# Side-chain replacements in a minibinder against an ArsR-type protein

The starting design is a 72-residue, three-helix minibinder that rests its first two helices against an HTH arsR-type domain-containing protein from Sphingomonadaceae.

Target sequence: MNALQVMSALAQTSRFEAFRVLVDALPEGMASSDIAAAIDTTPNTMSAHLAILERAGLVSSEKIGRSVIYRAETSTAEGLSEFLAHACQRGRTARKRHPAA

Starting design: MSEEEAERILERARELLERLLERGEVTREQASDFGLYLAVEIFKEVKAGASLDEAARRAYRRVLARARRANQ

This is the structural model for those sequences.
């Protein structure tokens, strides 16, 4: 699906780490301040990162009480990851039929 | 970056992921994560000015090292 957008959104170390932290925090999610603390960055920088990730469809947000909770949208990253890993599933099946390949 | 360049990055990431899996360096359960690591690392290197071949070599080495740490 939007492979260029996903790669571009994840092509910054702090943004990639924020996404990974949110994947590990599923299904509960995390507030932006907790994400910022987890990867040792400032709240303003984290807000900018989360905006970029949300625009790319990699995270979503929900207001719960006074907090905005962010969650990873693994379906977006999974589309790209499945494309990448699909060759491995197909390769396993195809390799049994074509052992020299 | 163009869509064509992104597609070439993805194809190279798939090739490297297949190599990691064939060599037993990552498991099937790890494939999604490591495929994404490869694609993002290649993308970062290409953006920094590396050729696709150089980007792929550098990404492979970094991701391989990460895989070996994860599977210690």
């Amino acid at each position: 699906m939007n492979a260029l957008q996903v790669m571009s959104a994840l092509a910054q170390t702090s943004r990639f780490e924020a996404f990974r932290v949110l994947v590990d925090a599923l299904p509960e999610g995390m507030a932006s301040s907790d994400i910022a603390a987890a990867i040792d960055t400032t709240p303003n920088t984290m807000s900018a990162h989360l905006a970029i990730l949300e625009r790319a469809g990699l995270v979503s947000s929900e207001k719960i009480g006074r907090s905005v909770i962010y969650r990873a949208e693994t379906s977006t990253a999974e589309g790209l990851s499945e494309f990448l890993a699909h060759a491995c599933q197909r390769g396993r099946t195809a390799r049994k039929r074509h052992p020299a390949a | 970056m163009s869509e064509e360049e992104a597609e070439r990055i993805l194809e190279r990431a798939r090739e490297l992921l297949e190599r990691l899996l064939e060599r037993g360096e990552v498991t099937r359960e790890q494939a999604s994560d490591f495929g994404l690591y490869l694609a993002v690392e290649i993308f970062k290197e290409v953006k920094a000015g590396a050729s696709l071949d150089e980007a792929a070599r550098r990404a492979y080495r970094r991701v391989l090292a990460r895989a070996r740490r994860a599977n210690q």

Binder helix 1 runs from target Leu4 and Met7 to target Phe83, Leu84, Ala87 and Cys88. On helix 2, Leu36 and Val40 cover target Leu10 and Phe16, while Phe43 lies against the target's first helix. All structures and binding effects here are computed, not measured.

Each round makes one replacement in the parent sequence, the best binder so far.

1. What does Ala31Leu do? The variant is predicted to bind more tightly and becomes the parent sequence. On helix 2, alanine only grazes target Ala85, whereas leucine packs against target Cys88, so the longer nonpolar side chain probably fills spare room. Binder Arg66 also gains a salt bridge to target Glu17.

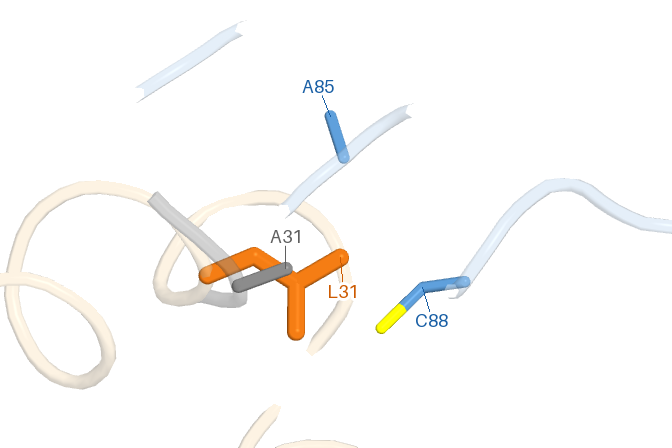
Ala31Leu, with the old side chain in gray, the new one in orange, and target Ala85 and Cys88 in blue. Here and below, any dashes link polar atoms that lie close in one sampled model; the text goes by what most predictions agree on, which may be fewer bonds.

2. How does Glu7Leu fare on helix 1? The predicted effect is strongly negative, and glutamate stays. Neither side chain has a lasting contact with the target in this comparison, so the contacts do not explain the loss.

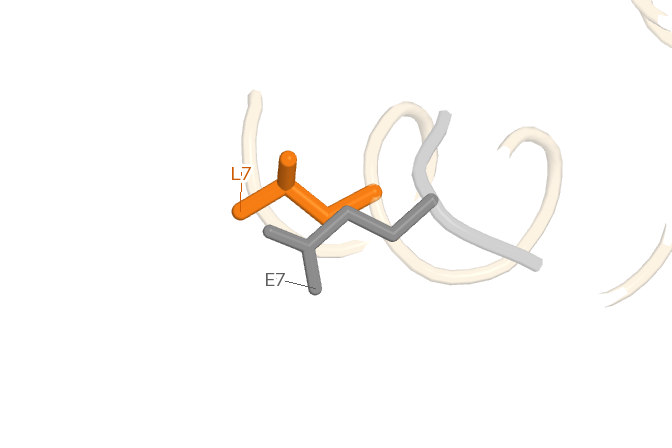
Glu7Leu, with no target residue near enough to be drawn.

3. What follows from Ser32Leu on helix 2? Predicted affinity is about unchanged, and serine is retained. Serine just brushes target Ser81, while leucine rests on both target Leu80 and Ser81. Helix 1 gains contacts with target Ala3 and Leu4, but binder Leu36 loses target Leu10 and binder Ala39 loses target Met7, so the changes may cancel.

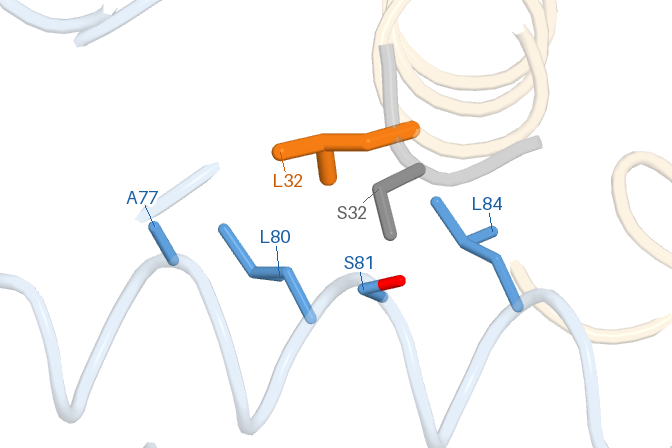
Ser32Leu beside target Ala77, Leu80, Ser81 and Leu84.

4. Does Phe43Leu alter binding? It is expected to reduce affinity sharply and is dropped. The phenylalanine ring spans target Leu4, Met7, Ser8 and Ala11, and with leucine the binder has no reliable placement. A smaller side chain probably cannot cover this broad patch.

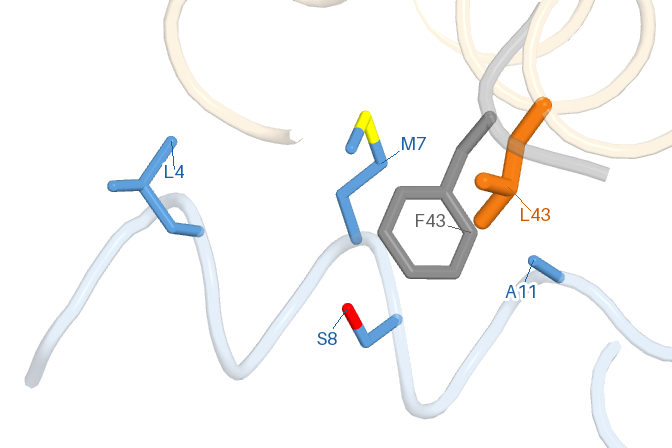
Phe43Leu with target Leu4, Met7, Ser8 and Ala11.

5. What happens with Tyr37Trp on helix 2? This design is predicted to bind more weakly, so the parent sequence stands. Tyrosine lies against target Phe16, and tryptophan touches target Arg20 as well. Binder Arg28, however, now sits near target Arg92, and repulsion between them may offset the added packing.

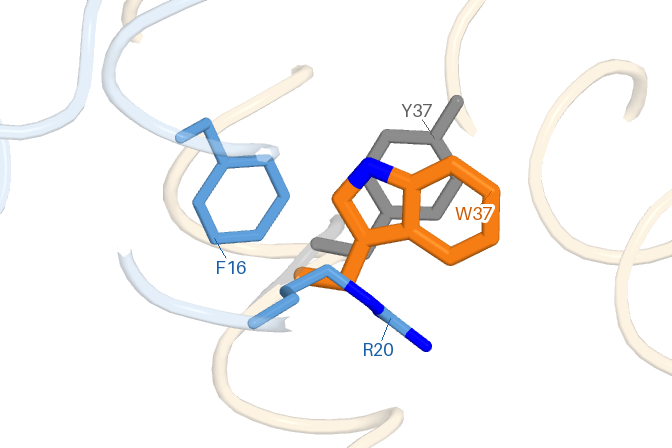
Tyr37Trp near target Phe16 and Arg20.

6. How does Leu31Ile compare? Its predicted effect is negative, and leucine remains. Isoleucine contacts target Ala85 instead of Cys88. The two side chains are the same size, which suggests that shape matters: isoleucine branches closer to the backbone.

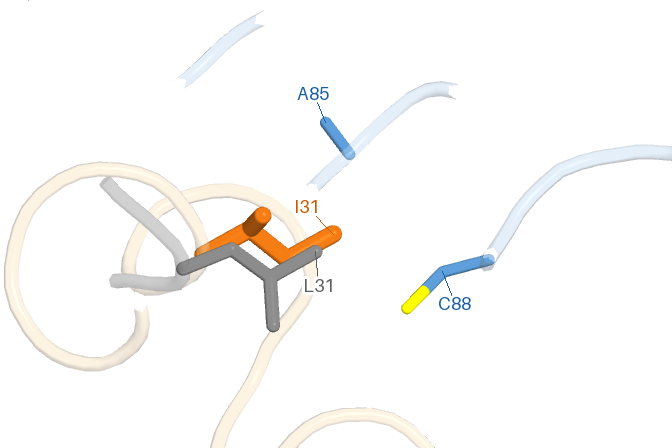
Leu31Ile beside target Ala85 and Cys88.

7. What is the effect of Arg14Tyr on helix 1? The variant is predicted to bind far more weakly and is set aside. Arginine packs against target Leu84 and Ala87, whereas tyrosine leaves the binding arrangement uncertain. A rigid ring may fit poorly where a flexible chain can lie along the surface with its charge in water.

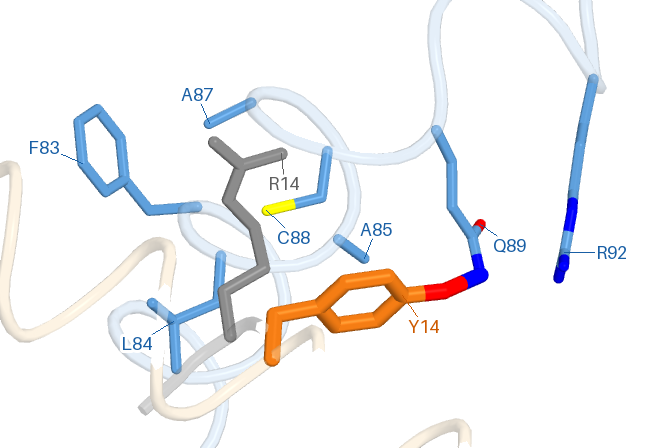
Arg14Tyr with nearby target residues including Phe83, Leu84, Ala87 and Cys88.

8. Where does Lys44Glu lead? A large reduction in affinity is expected, so lysine stays. This helix 2 lysine leans on target Ala11, and the glutamate variant cannot be placed with confidence. Either the shorter chain or the reversed charge could be responsible.

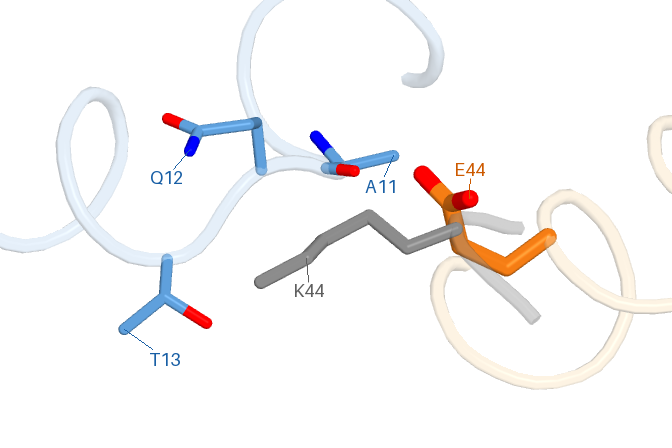
Lys44Glu near target Ala11, Gln12 and Thr13.

9. What about Lys44Ser? The predicted effect is strongly negative, and the replacement is discarded. Serine scarcely reaches target Ala11, and binder Ala39 loses its contact with target Met7. Since neutral serine and acidic glutamate both fare badly, lysine's long chain or positive charge seems useful in itself.

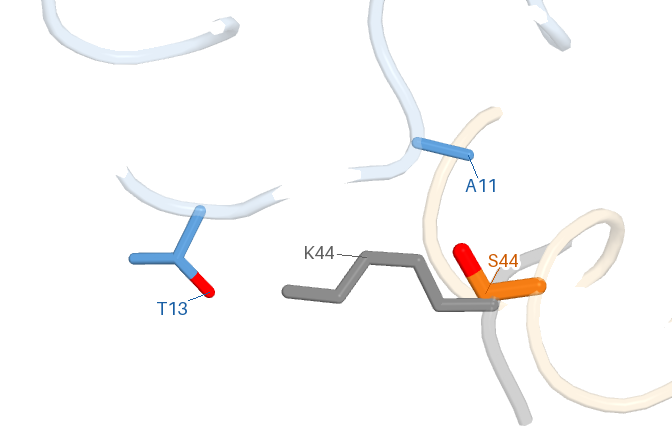
Lys44Ser near target Ala11 and Thr13.

10. How does the design respond to Leu31Asp? It is predicted to bind more weakly, and leucine is kept. Aspartate gives up target Cys88 without finding a stable partner, and binder Leu17 loses target Leu84. A short, charged side chain appears ill suited to this largely nonpolar spot.

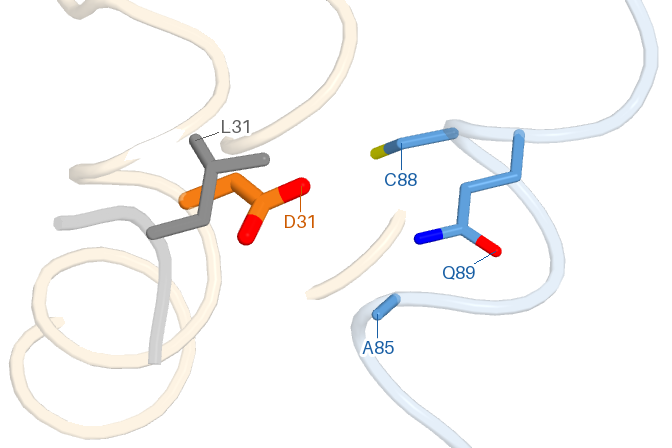
Leu31Asp with target Ala85, Cys88 and Gln89.

11. What comes of Arg14Trp? It is expected to reduce affinity greatly and is not adopted. Arginine's packing on target Leu84 and Ala87 gives way to a complex with no dependable geometry. As with tyrosine, a bulky ring seems a poor substitute for a flexible, charged chain.

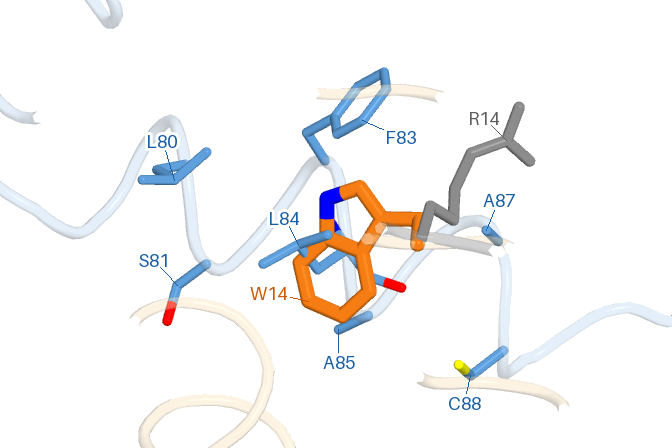
Arg14Trp laid onto the parent sequence's pose, with target residues including Phe83, Leu84 and Ala87.

12. Does Leu31Gly make a difference? The binder is predicted to bind much more weakly, leaving the parent sequence unchanged. Glycine has no side chain to put against target Cys88, and no convincing bound arrangement emerges. Its flexibility may also loosen helix 2.

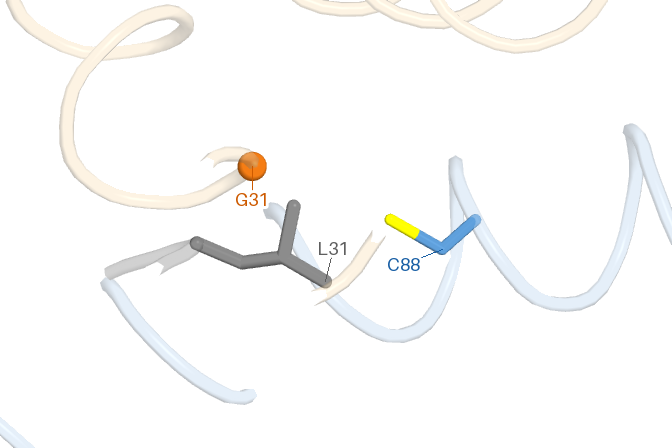
Leu31Gly beside target Cys88.

13. How does Val40Lys turn out? The predicted effect is large and negative, so valine stays. Valine sits on target Leu10 and Phe16, while the lysine variant finds no well-defined position. Burying a charge in this hydrophobic patch is probably costly.

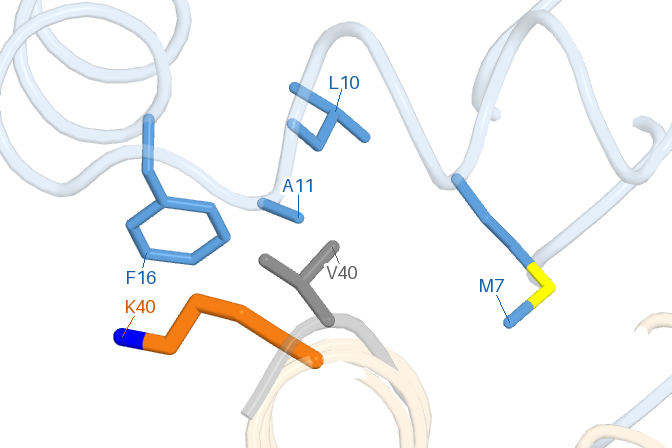
Val40Lys among target Met7, Leu10, Ala11 and Phe16.

14. What results from Tyr37Arg? It is expected to enhance affinity and joins the parent sequence. Arginine keeps tyrosine's packing on target Phe16 and adds a salt bridge to target Glu17. That pairing, unavailable to tyrosine or tryptophan, apparently outweighs the like charge of nearby target Arg20.

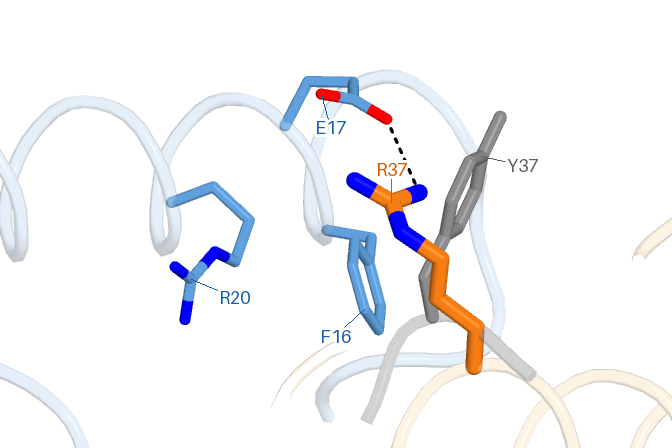
Tyr37Arg with target Phe16, Glu17 and Arg20.

15. How does Phe43Ile perform? This variant is predicted to bind far more weakly and is rejected. Without the ring across target Leu4, Met7, Ser8 and Ala11, the binder's placement becomes uncertain. Taken with the leucine result, this suggests that hydrophobicity alone is insufficient here.

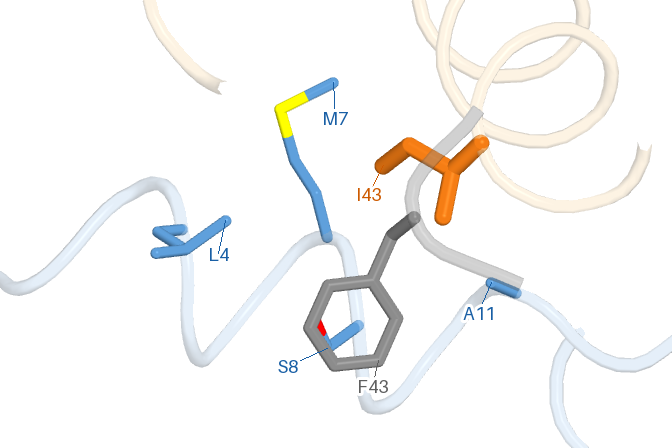
Phe43Ile with target Leu4, Met7, Ser8 and Ala11.

16. What does Leu36Met change? The predicted effect is roughly neutral, and leucine is retained. Both side chains contact target Leu10, Phe16 and Leu80, consistent with their similar size and nonpolar character. Binder Leu10 loses target Ala3 and binder Glu18 loses target Cys88, at no evident net cost.

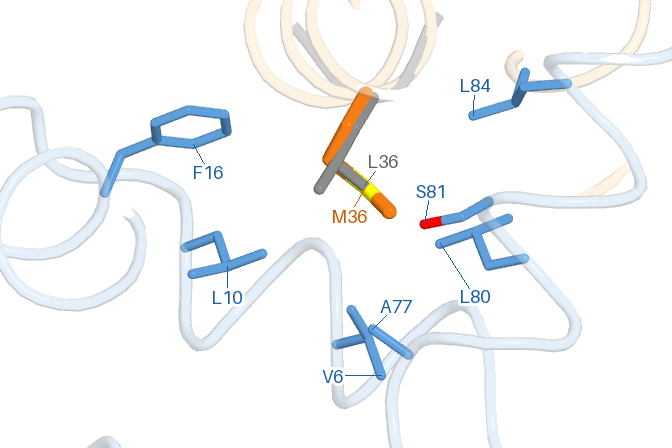
Leu36Met among target residues including Leu10, Phe16 and Leu80.

17. What happens with Leu10Ala on binder helix 1? The design is predicted to bind more tightly and becomes the parent sequence. Leucine touches target Ala3 and Leu80, whereas alanine meets target Phe83. Binder Ala6 gains target Ala3, and binder Glu11 gains target Phe83. The smaller side chain may let the helix settle more snugly.

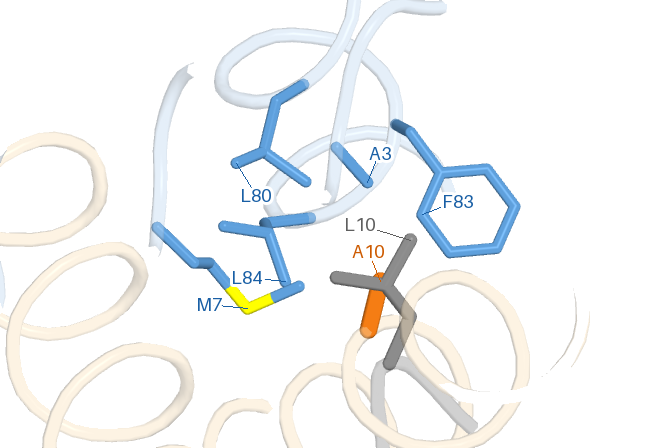
Leu10Ala with target Ala3, Met7, Leu80, Phe83 and Leu84.

18. How does Ser32Leu fare in the current parent sequence? Here it is expected to reduce affinity sharply, so serine stays. Serine lightly touches target Arg20 and Ser81, and leucine packs against the latter. Binder Glu3 gains a hydrogen bond to target Asn2, but binder Glu11 and Arg14 both lose target Phe83. The same replacement is neutral in round 3, so the fit with Leu10Ala+Tyr37Arg may tolerate less bulk here.

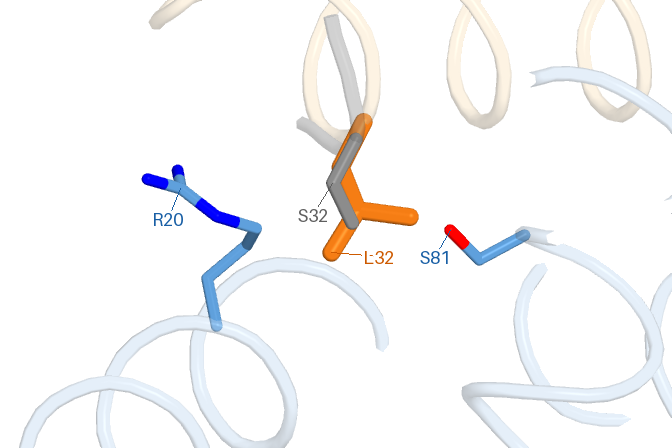
Ser32Leu near target Arg20 and Ser81.

19. What does Ser32Phe do? Its predicted effect is strongly negative, and it is not kept. In place of serine's glancing contacts with target Arg20 and Ser81, the ring lies on target Phe19 and Ala77. These new contacts do not explain the loss, though the bulk may hinder the seating of helix 2.

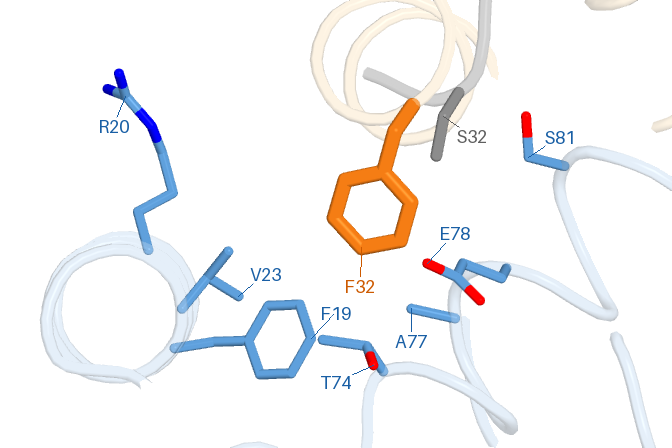
Ser32Phe with target residues including Phe19, Arg20, Ala77 and Ser81.

The best design overall is Leu10Ala+Ala31Leu+Tyr37Arg. It is predicted to bind far more tightly than the starting design, with a confidently modelled interface.

Final design: MSEEEAERIAERARELLERLLERGEVTREQLSDFGLRLAVEIFKEVKAGASLDEAARRAYRRVLARARRANQ

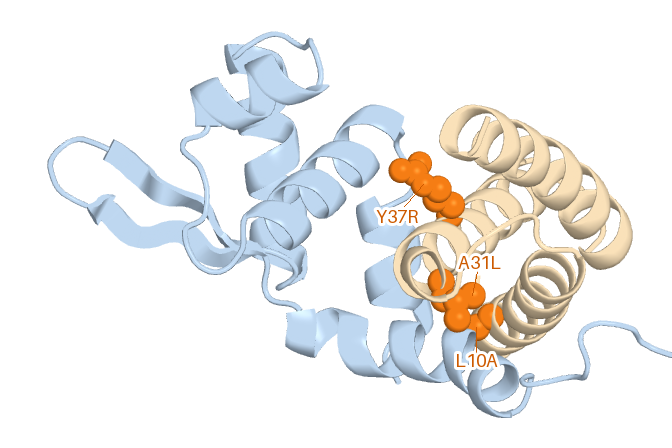
The final complex, with the target in pale blue, the binder in pale orange and the replaced side chains as orange spheres.

For this target, the predictions favor a nonpolar face on binder helix 2: leucine at 31 against target Cys88, leucine or methionine at 36 and valine at 40 over target Leu10 and Phe16, and phenylalanine at 43 across the target's first helix. Long, positive side chains suit three binder positions: Arg37 pairs with target Glu17, Arg14 lies along target Phe83, Leu84 and Ala87, and Lys44 rests on target Ala11. Small residues are favored at binder positions 10 and 32.

The predictions argue against rings at binder position 14, lysine at 40, tryptophan at 37, smaller aliphatic residues at 43, shorter chains at 44, and isoleucine, aspartate or glycine in place of Leu31. They also disfavor leucine at 7, for unclear reasons, and bulk at 32 once Ala10 and Arg37 are present.